Substitutions in a minibinder against Clostridiaceae ribose-5-phosphate isomerase

The target was ribose-5-phosphate isomerase from Clostridiaceae, possibly a single domain of it.

Target sequence: MFCERKYENIINILCKAKGVSKKELMNVLEEEECEYLFFLLLKKYNCLDEERLMKDFNLKNVENKSKIAEEKFFVNHQFREGYFEVLNHIKKIG

Starting sequence of the 63-residue minibinder: MSELEKYVEKYGGGDEELKKAIKELSERMQKAILSMLKKASDDDRRKEILEMVKEYIEKKKAQ

A model of the two together, with the target as the first chain:
Amino acid sequence: MFCERKYENIINILCKAKGVSKKELMNVLEEEECEYLFFLLLKKYNCLDEERLMKDFNLKNVENKSKIAEEKFFVNHQFREGYFEVLNHIKKIG
Amino acid sequence: MSELEKYVEKYGGGDEELKKAIKELSERMQKAILSMLKKASDDDRRKEILEMVKEYIEKKKAQ
């Protein structure tokens, strides 16, 4: 079940960790790898919702890109480590 | 008991269905999972890897 409070909390934590506003986070998410990490984080917390992401960040093809992010997690060690570092920040702040 | 089975036993939370499901995966996929678990820098990462594997298997079954 989608949890709006958790969705907003993750976004706020990411903004704080990156030192950016929510609007600036949109620009950060233009980078493909950042977008993939974002999808994996949202998926972990059951906050991956295509309509909400389109509304808030103008992100498209969320389901397909989420599958690509999952494959990247399994095959790419550097991407996996980057995901864990962000996840650790969320766990420390959260 | 295989090396992979030892990692799943230690970090899989006692999930016997996950243990069985991992053994049904291709040998190539089992090798990949073991490599990920060995390369992980701490035990929390090993647990997260197995959670991701569990979701992958569950998603595959739903298809």
């Amino acid at each position: 079940m989608f949890c709006e409070r958790k969705y907003e909390n993750i976004i706020n934590i990411l903004c704080k960790a990156k030192g950016v506003s929510k609007k600036e986070l949109m620009n950060v998410l233009e980078e493909e790898e950042c977008e993939y990490l974002f999808f994996l984080l949202l998926k972990k917390y059951n906050c991956l919702d295509e309509e909400r992401l389109m509304k808030d960040f103008n992100l498209k093809n969320v389901e397909n890109k989420s599958k690509i992010a999952e494959e990247k997690f399994f095959v790419n060690h550097q991407f996996r480590e980057g995901y864990f570092e962000v996840l650790n920040h969320i766990k420390k702040i959260g | 008991m295989s090396e992979l089975e030892k990692y799943v036993e230690k970090y899989g939370g006692g999930d016997e269905e996950l243990k069985k499901a991992i053994k049904e995966l291709s040998e190539r996929m089992q090798k990949a999972i073991l490599s990920m678990l060995k390369k992980a820098s701490d035990d929390d990462r090993r647990k997260e890897i197995l959670e991701m594997v569990k979701e992958y298997i569950e998603k595959k079954k739903a298809q």

All structures and effects described here came from comparing computed models of the complex, and none was measured.

Our calculations indicated that M36Y strongly disfavored complex formation with the target. In the starting design, which served as the first template, Met36 on the binder's third helix rested against Phe74 and Arg80 of the target. With tyrosine there, the binder could not be placed reliably, perhaps because a rigid ring did not fit where a flexible chain had.

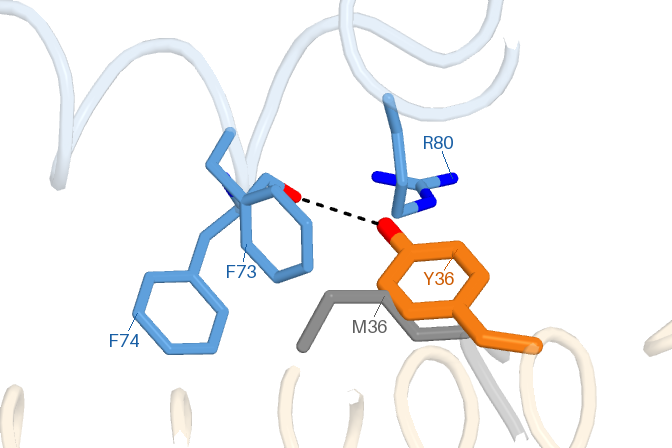
M36Y beside target Phe73, Phe74 and Arg80, with the old side chain in gray, the new one in orange and target residues in blue. The close-ups each come from a single predicted structure, whose polar contacts are dashed; the text goes by what most predictions agree on, which may be fewer bonds.

Consider K59R, which was predicted to improve binding. Lys59, on the binder's fourth helix, formed a salt bridge with target Glu70 while lying near the like-charged target Lys43. Arginine kept both relationships, and binder Glu55 lost its salt bridge to Lys43. The contacts offered no clear reason for the gain, although arginine's broad guanidinium group may have paired better with the carboxylate. This mutant became the template.

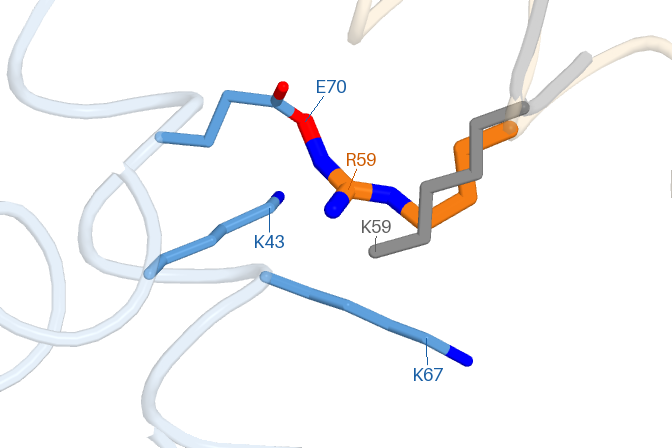
K59R with target Lys43, Lys67 and Glu70.

The predicted effect of E48K on binding was strongly negative. Glu48, on the fourth helix, had formed salt bridges with target Lys44 and Lys91 and leaned on target Phe84 and Leu87. The mutant yielded no trustworthy model of the complex. Turning attraction to those lysines into repulsion was a plausible cost, at least on this template.

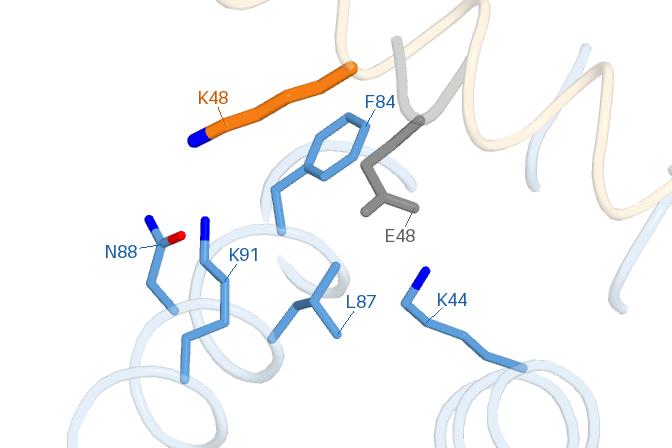
E48K with target Lys44, Phe84, Leu87, Asn88 and Lys91.

With M36F installed, the design was expected to be a far inferior binder. Methionine's contacts with target Phe74 and Arg80 again gave way to an uncertain binding arrangement. Since phenylalanine lacks tyrosine's hydroxyl and fared similarly, the bulk of the ring was the likelier problem.

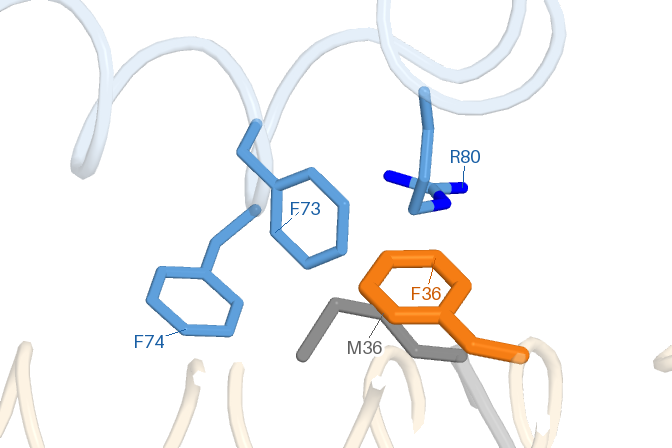
M36F with target Phe73, Phe74 and Arg80.

Predicted affinity went sharply up for M36A. Alanine stayed against target Arg80 but gave up methionine's contact with target Phe74. Elsewhere, binder Ile33 reached Phe74, binder Met52 reached target Leu40, and binder Glu55 recovered its salt bridge with target Lys43. Even methionine had apparently been too large, and trimming it may have let both binder helices settle more closely. The template now carried M36A+K59R.

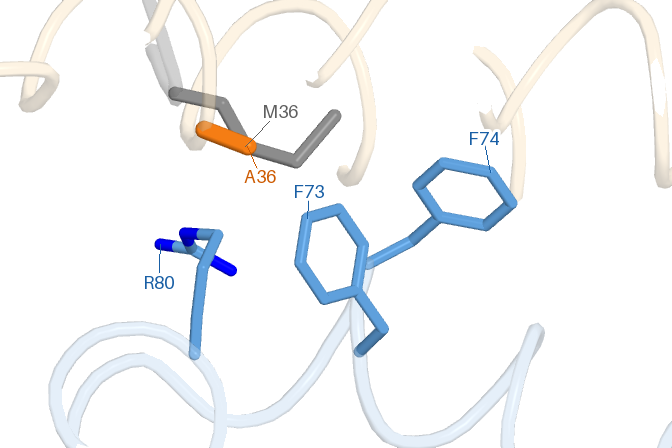
M36A with target Phe73, Phe74 and Arg80.

Our calculations indicated that Y56W disfavored complex formation. Tyr56, on the fourth helix, lay against target Glu71 and Phe74 and hydrogen-bonded to Glu71. Tryptophan kept Phe74 but touched target Glu70 in place of Glu71. The contacts that binder Ile33, Met52 and Glu55 had gained with M36A all disappeared, suggesting that the larger ring undid the closer fit.

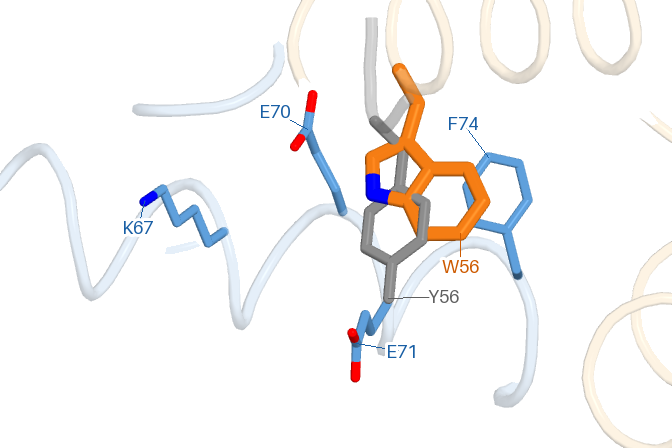
Y56W with target Lys67, Glu70, Glu71 and Phe74.

Consider Y56R, which tended to leave predicted binding alone. Arginine traded tyrosine's contacts with target Glu71 and Phe74 for packing and a salt bridge with target Glu70, while binder Arg28 paired with Glu71. Binder Glu55 lost its bridge to target Lys43, and binder Arg59 came away from target Lys67. Gains and losses appeared to cancel, and the template kept Tyr56.

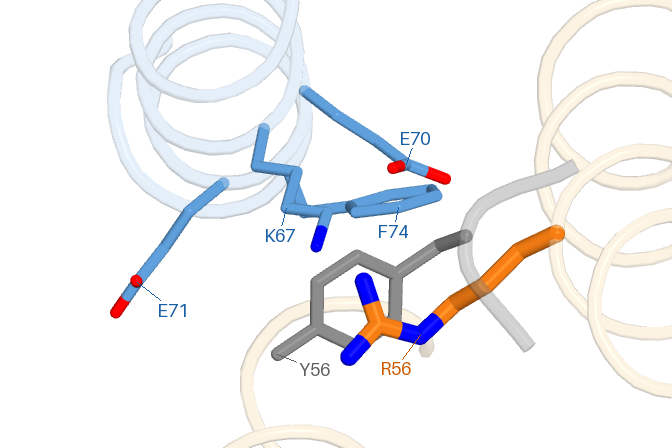
Y56R with target Lys67, Glu70, Glu71 and Phe74.

The computed effect of E48K, this time on the template containing Ala36, was neutral. Lysine kept the contact with target Phe84 but lost those with target Leu87 and Lys44, including the salt bridge. Binder Glu55 switched from target Lys43 to Lys44, binder Arg28 paired with target Glu71, and binder Arg59 settled against Lys43. Binder Ile49 left target Phe73, and binder Tyr56 lost its hydrogen bond to Glu71. The better fit allowed by Ala36 may have let the interface absorb a charge reversal that the earlier template could not. Glu48 was retained.

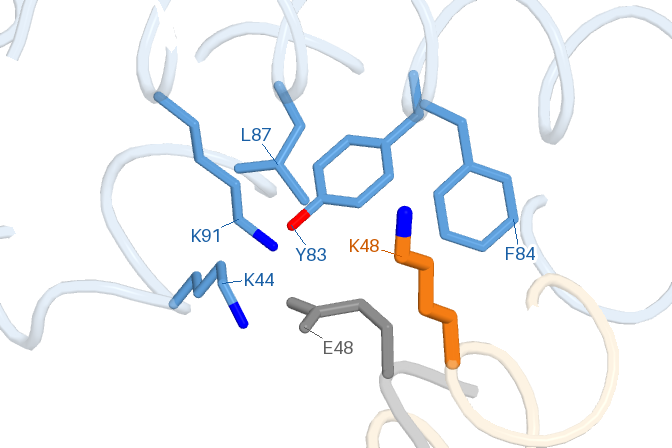
E48K with target Lys44, Tyr83, Phe84, Leu87 and Lys91.

With Y56N installed, the design was modelled as a roughly equivalent binder. Asparagine still touched target Phe74 and hydrogen-bonded to target Glu70 instead of Glu71, while binder Glu55 lost its bridge to target Lys43. Position 56 did not seem to need a ring.

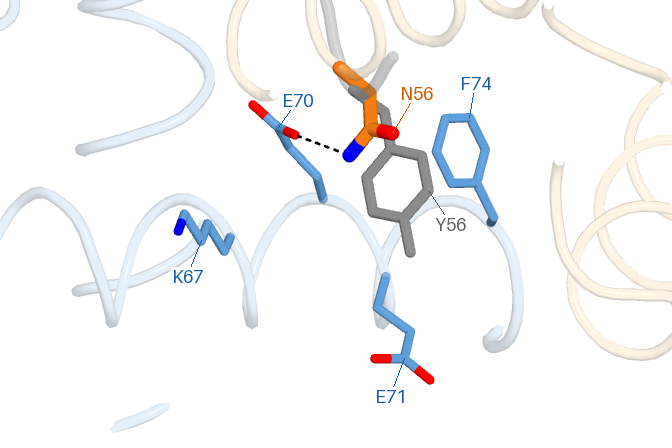
Y56N with target Lys67, Glu70, Glu71 and Phe74.

Predicted affinity stayed flat for Y56K. Like arginine, lysine left target Glu71 and Phe74 to lie along target Glu70 and form a salt bridge with it. Binder Arg28 again paired with Glu71, and binder Glu55 again parted from target Lys43. A positive charge suited this acidic patch, but apparently no better than tyrosine did.

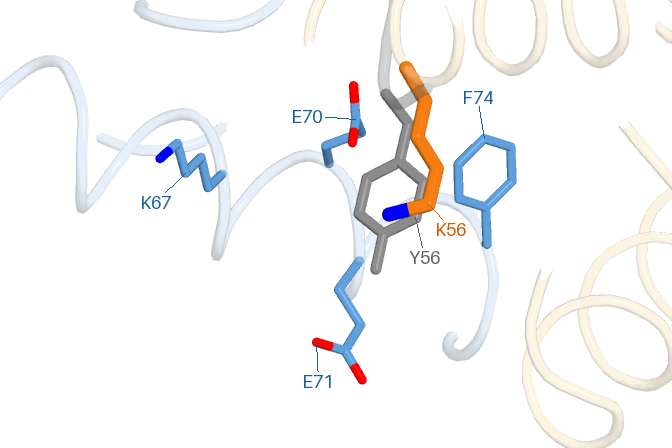
Y56K with target Lys67, Glu70, Glu71 and Phe74.

Our calculations indicated that A36Y strongly disfavored complex formation. Alanine had fitted against target Arg80, whereas tyrosine left the binder without a dependable position on the target. Unlike lysine at position 48, this residue was as poorly tolerated on the improved template as on the earlier one, consistent with a lack of space.

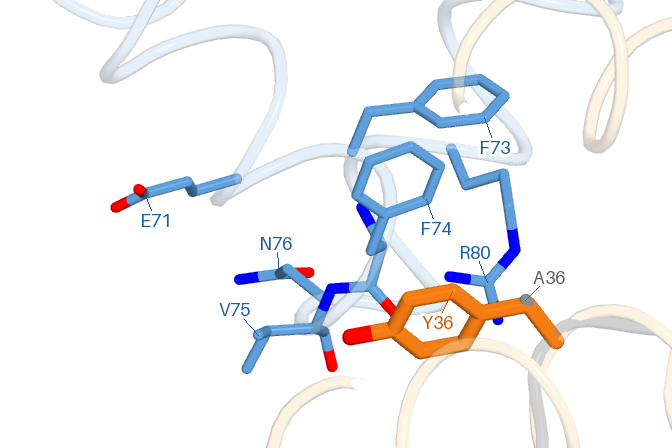
A36Y laid onto the earlier design's pose, with target Glu71, Phe73, Phe74, Val75, Asn76 and Arg80.

Consider R45H, which made little difference to predicted binding. Arg45, on the fourth helix, formed a salt bridge with target Glu81 and rested on target Phe84. Histidine kept only the Phe84 contact, implying that the salt bridge had contributed little overall. The template was unchanged.

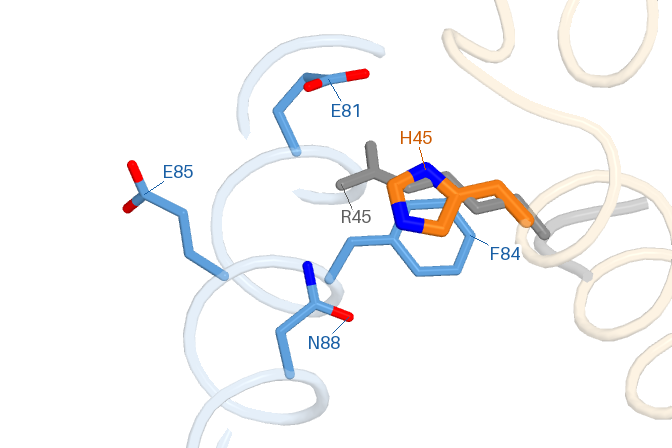
R45H with target Glu81, Phe84, Glu85 and Asn88.

The expected effect of Q63N on binding was neutral. Gln63, in the loop at the binder's C-terminus, only grazed target Lys67, and the shorter asparagine made no lasting contact. There had probably been little to lose at this peripheral position, and glutamine stayed.

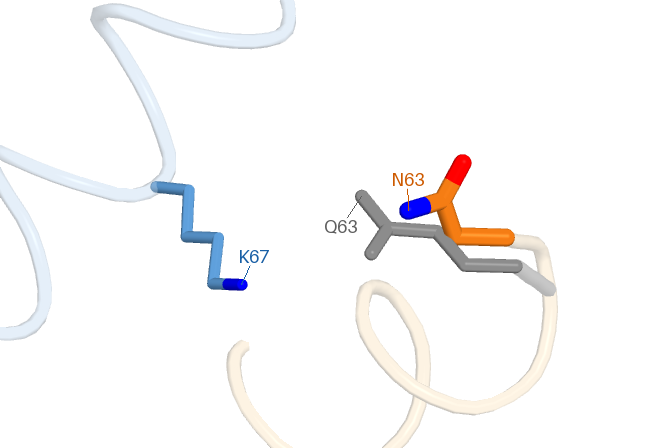
Q63N with target Lys67.

With Y56F installed, the design was predicted to be about as good a binder as the template. Phenylalanine lay against target Glu70 and Phe74 and, lacking a hydroxyl, made no hydrogen bond to target Glu71. That bond therefore looked dispensable, which pointed to size as the likelier trouble with tryptophan. Tyr56 was kept.

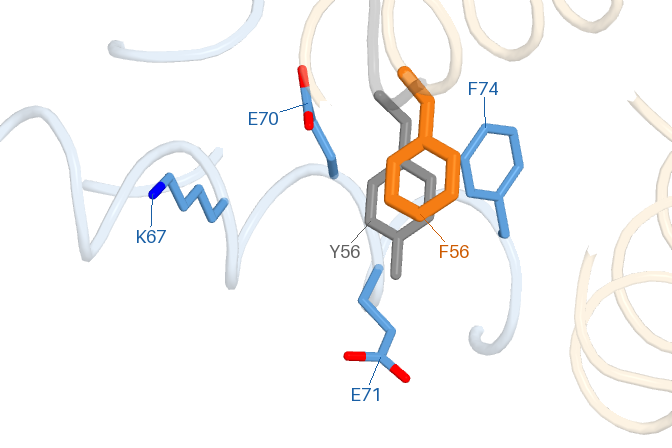
Y56F with target Lys67, Glu70, Glu71 and Phe74.

Predicted affinity went sharply down for A36D. Alanine's neighbor, target Arg80, might have seemed a natural partner for aspartate, yet no credible complex emerged. A carboxylate is costly to remove from water, and this site may have been too tight to let it pair with the arginine. Aspartate also favors helices much less than alanine does.

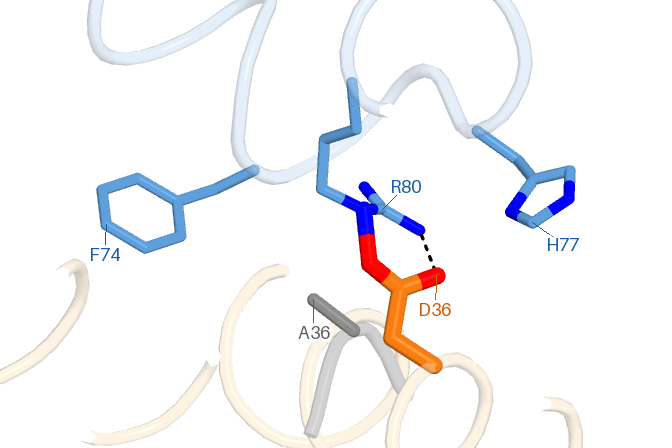
A36D with target Phe74, His77 and Arg80.

Our calculations indicated that I33Y heavily disfavored complex formation. Ile33, on the third helix, touched target Phe74, and tyrosine did too. However, binder Met29 lost Phe74, and binder Tyr56 lost both its packing and its hydrogen bond with target Glu71. The larger side chain seemed to hold its own contact by displacing its neighbors.

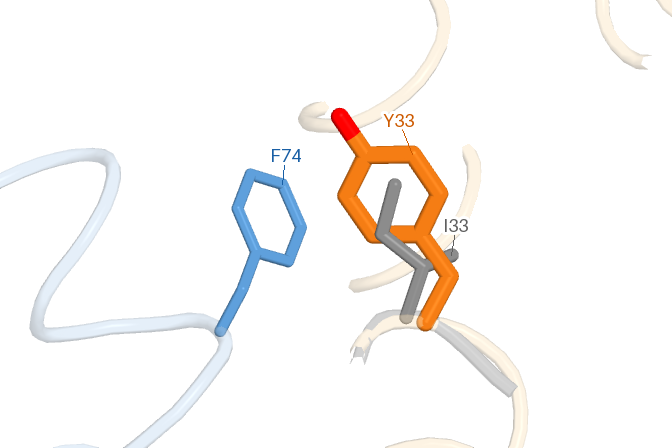
I33Y with target Phe74.

Consider I33L, which tended to worsen predicted binding. Leucine matches isoleucine in size but branches farther from the backbone, and it failed to maintain the contact with target Phe74. Together with the tyrosine mutant, this suggested that position 33 needed a particular shape as well as hydrophobic character. Ile33 remained.

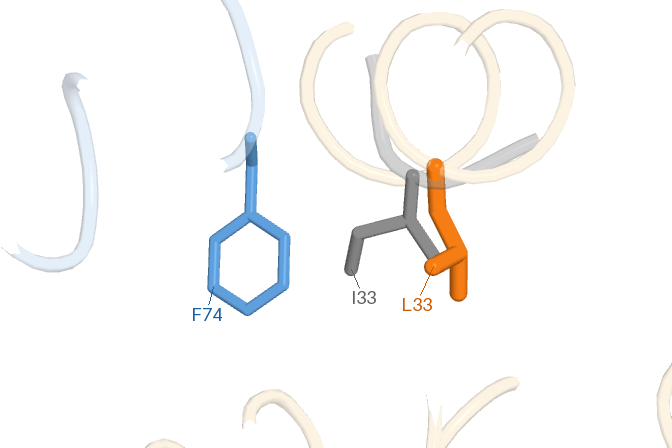
I33L with target Phe74.

The predicted effect of R45E on binding was positive. Glutamate kept the contact with target Phe84 but replaced arginine's salt bridge to target Glu81 with a nearby like charge. The contacts did not explain the gain, although it agreed with the histidine mutant in showing that the bridge was expendable. The template became M36A+R45E+K59R.

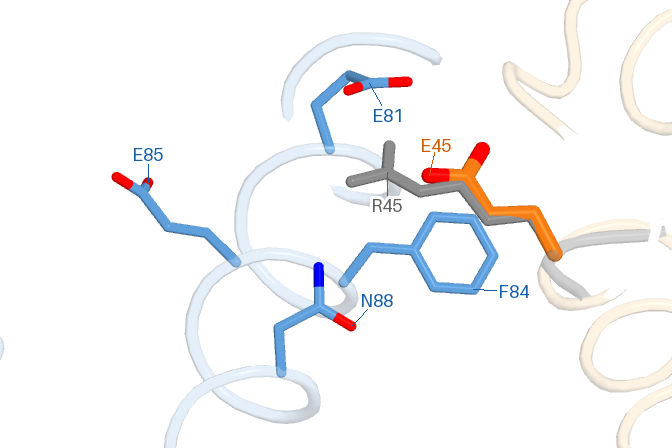
R45E with target Glu81, Phe84, Glu85 and Asn88.

With E55S installed, the design was expected to be a superior binder. Glu55, on the fourth helix, had lain against target Lys43 and formed a salt bridge with it, whereas serine hydrogen-bonded to target Glu70. Binder Met52 also gained contact with Glu70, while binder Arg59 stopped packing against it but kept their salt bridge. A small neutral hydrogen-bond donor may have suited the vicinity of Glu70 better than another acid. The substitution was carried forward.

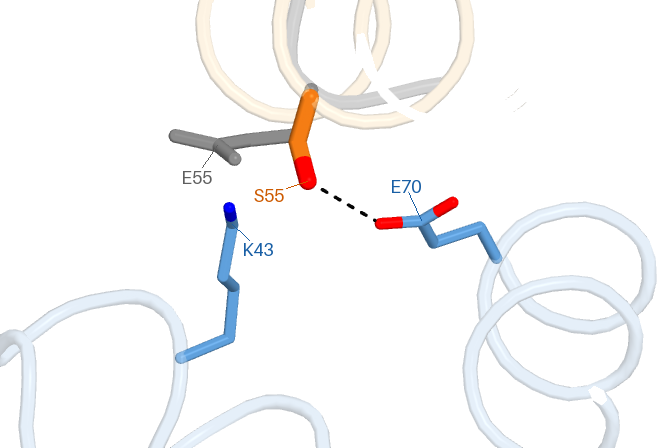
E55S with target Lys43 and Glu70.

The best design overall was M36A+R45E+E55S+K59R. It was predicted to bind far better than the starting design, with a confidently modelled interface, and M36A had supplied the largest step.

Final sequence: MSELEKYVEKYGGGDEELKKAIKELSERMQKAILSALKKASDDDERKEILEMVKSYIERKKAQ

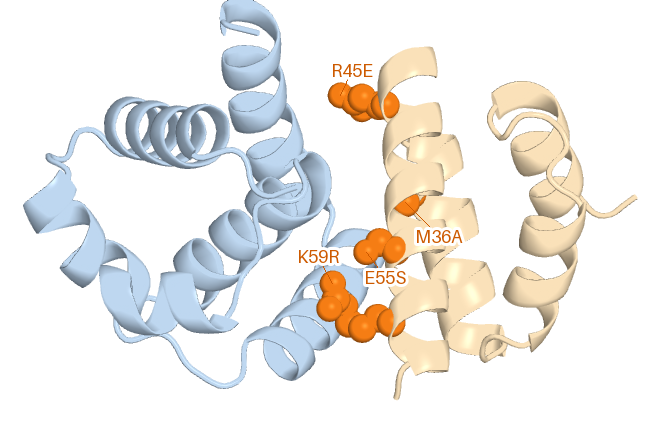
The whole final complex, with the target in pale blue, the binder in pale orange and the side chains that differ from the start as orange spheres.

The predictions favored a close, mostly hydrophobic fit of the binder's third and fourth helices around target Phe74, which was contacted by binder Met29, Ala32, Ile33, Met52, Val53 and Tyr56. Binder Ile49 covered target Phe73, Arg80 and Phe84, and Met52 extended to target Leu40, Phe73 and Tyr83. Of these binder positions, only 33 and 56 were varied, so the importance of the others rested on their modelled contacts. The clearest preferences were for small, nonpolar alanine at position 36, facing target Arg80, and for isoleucine at position 33. Aromatic rings at either position, aspartate at 36 and leucine at 33 were the residues to avoid. Position 56 accepted tyrosine, phenylalanine, asparagine, lysine or arginine about equally, but disfavored tryptophan.

Around that core, the predictions favored serine at binder position 55 and arginine at 59, both engaging target Glu70, with Arg59 also pairing with target Glu63. Glutamate was the safer choice at binder position 48, beside target Lys44 and Lys91, because lysine there was neutral at best. Glutamate was preferred at binder position 45 despite the nearby target Glu81, and position 63 appeared to matter little. Individual salt bridges were a poor guide, since those from binder Arg45 and Glu55 were both given up as predicted binding improved. The models most consistently favored side chains that left room for a snug fit around target Phe74 and Arg80.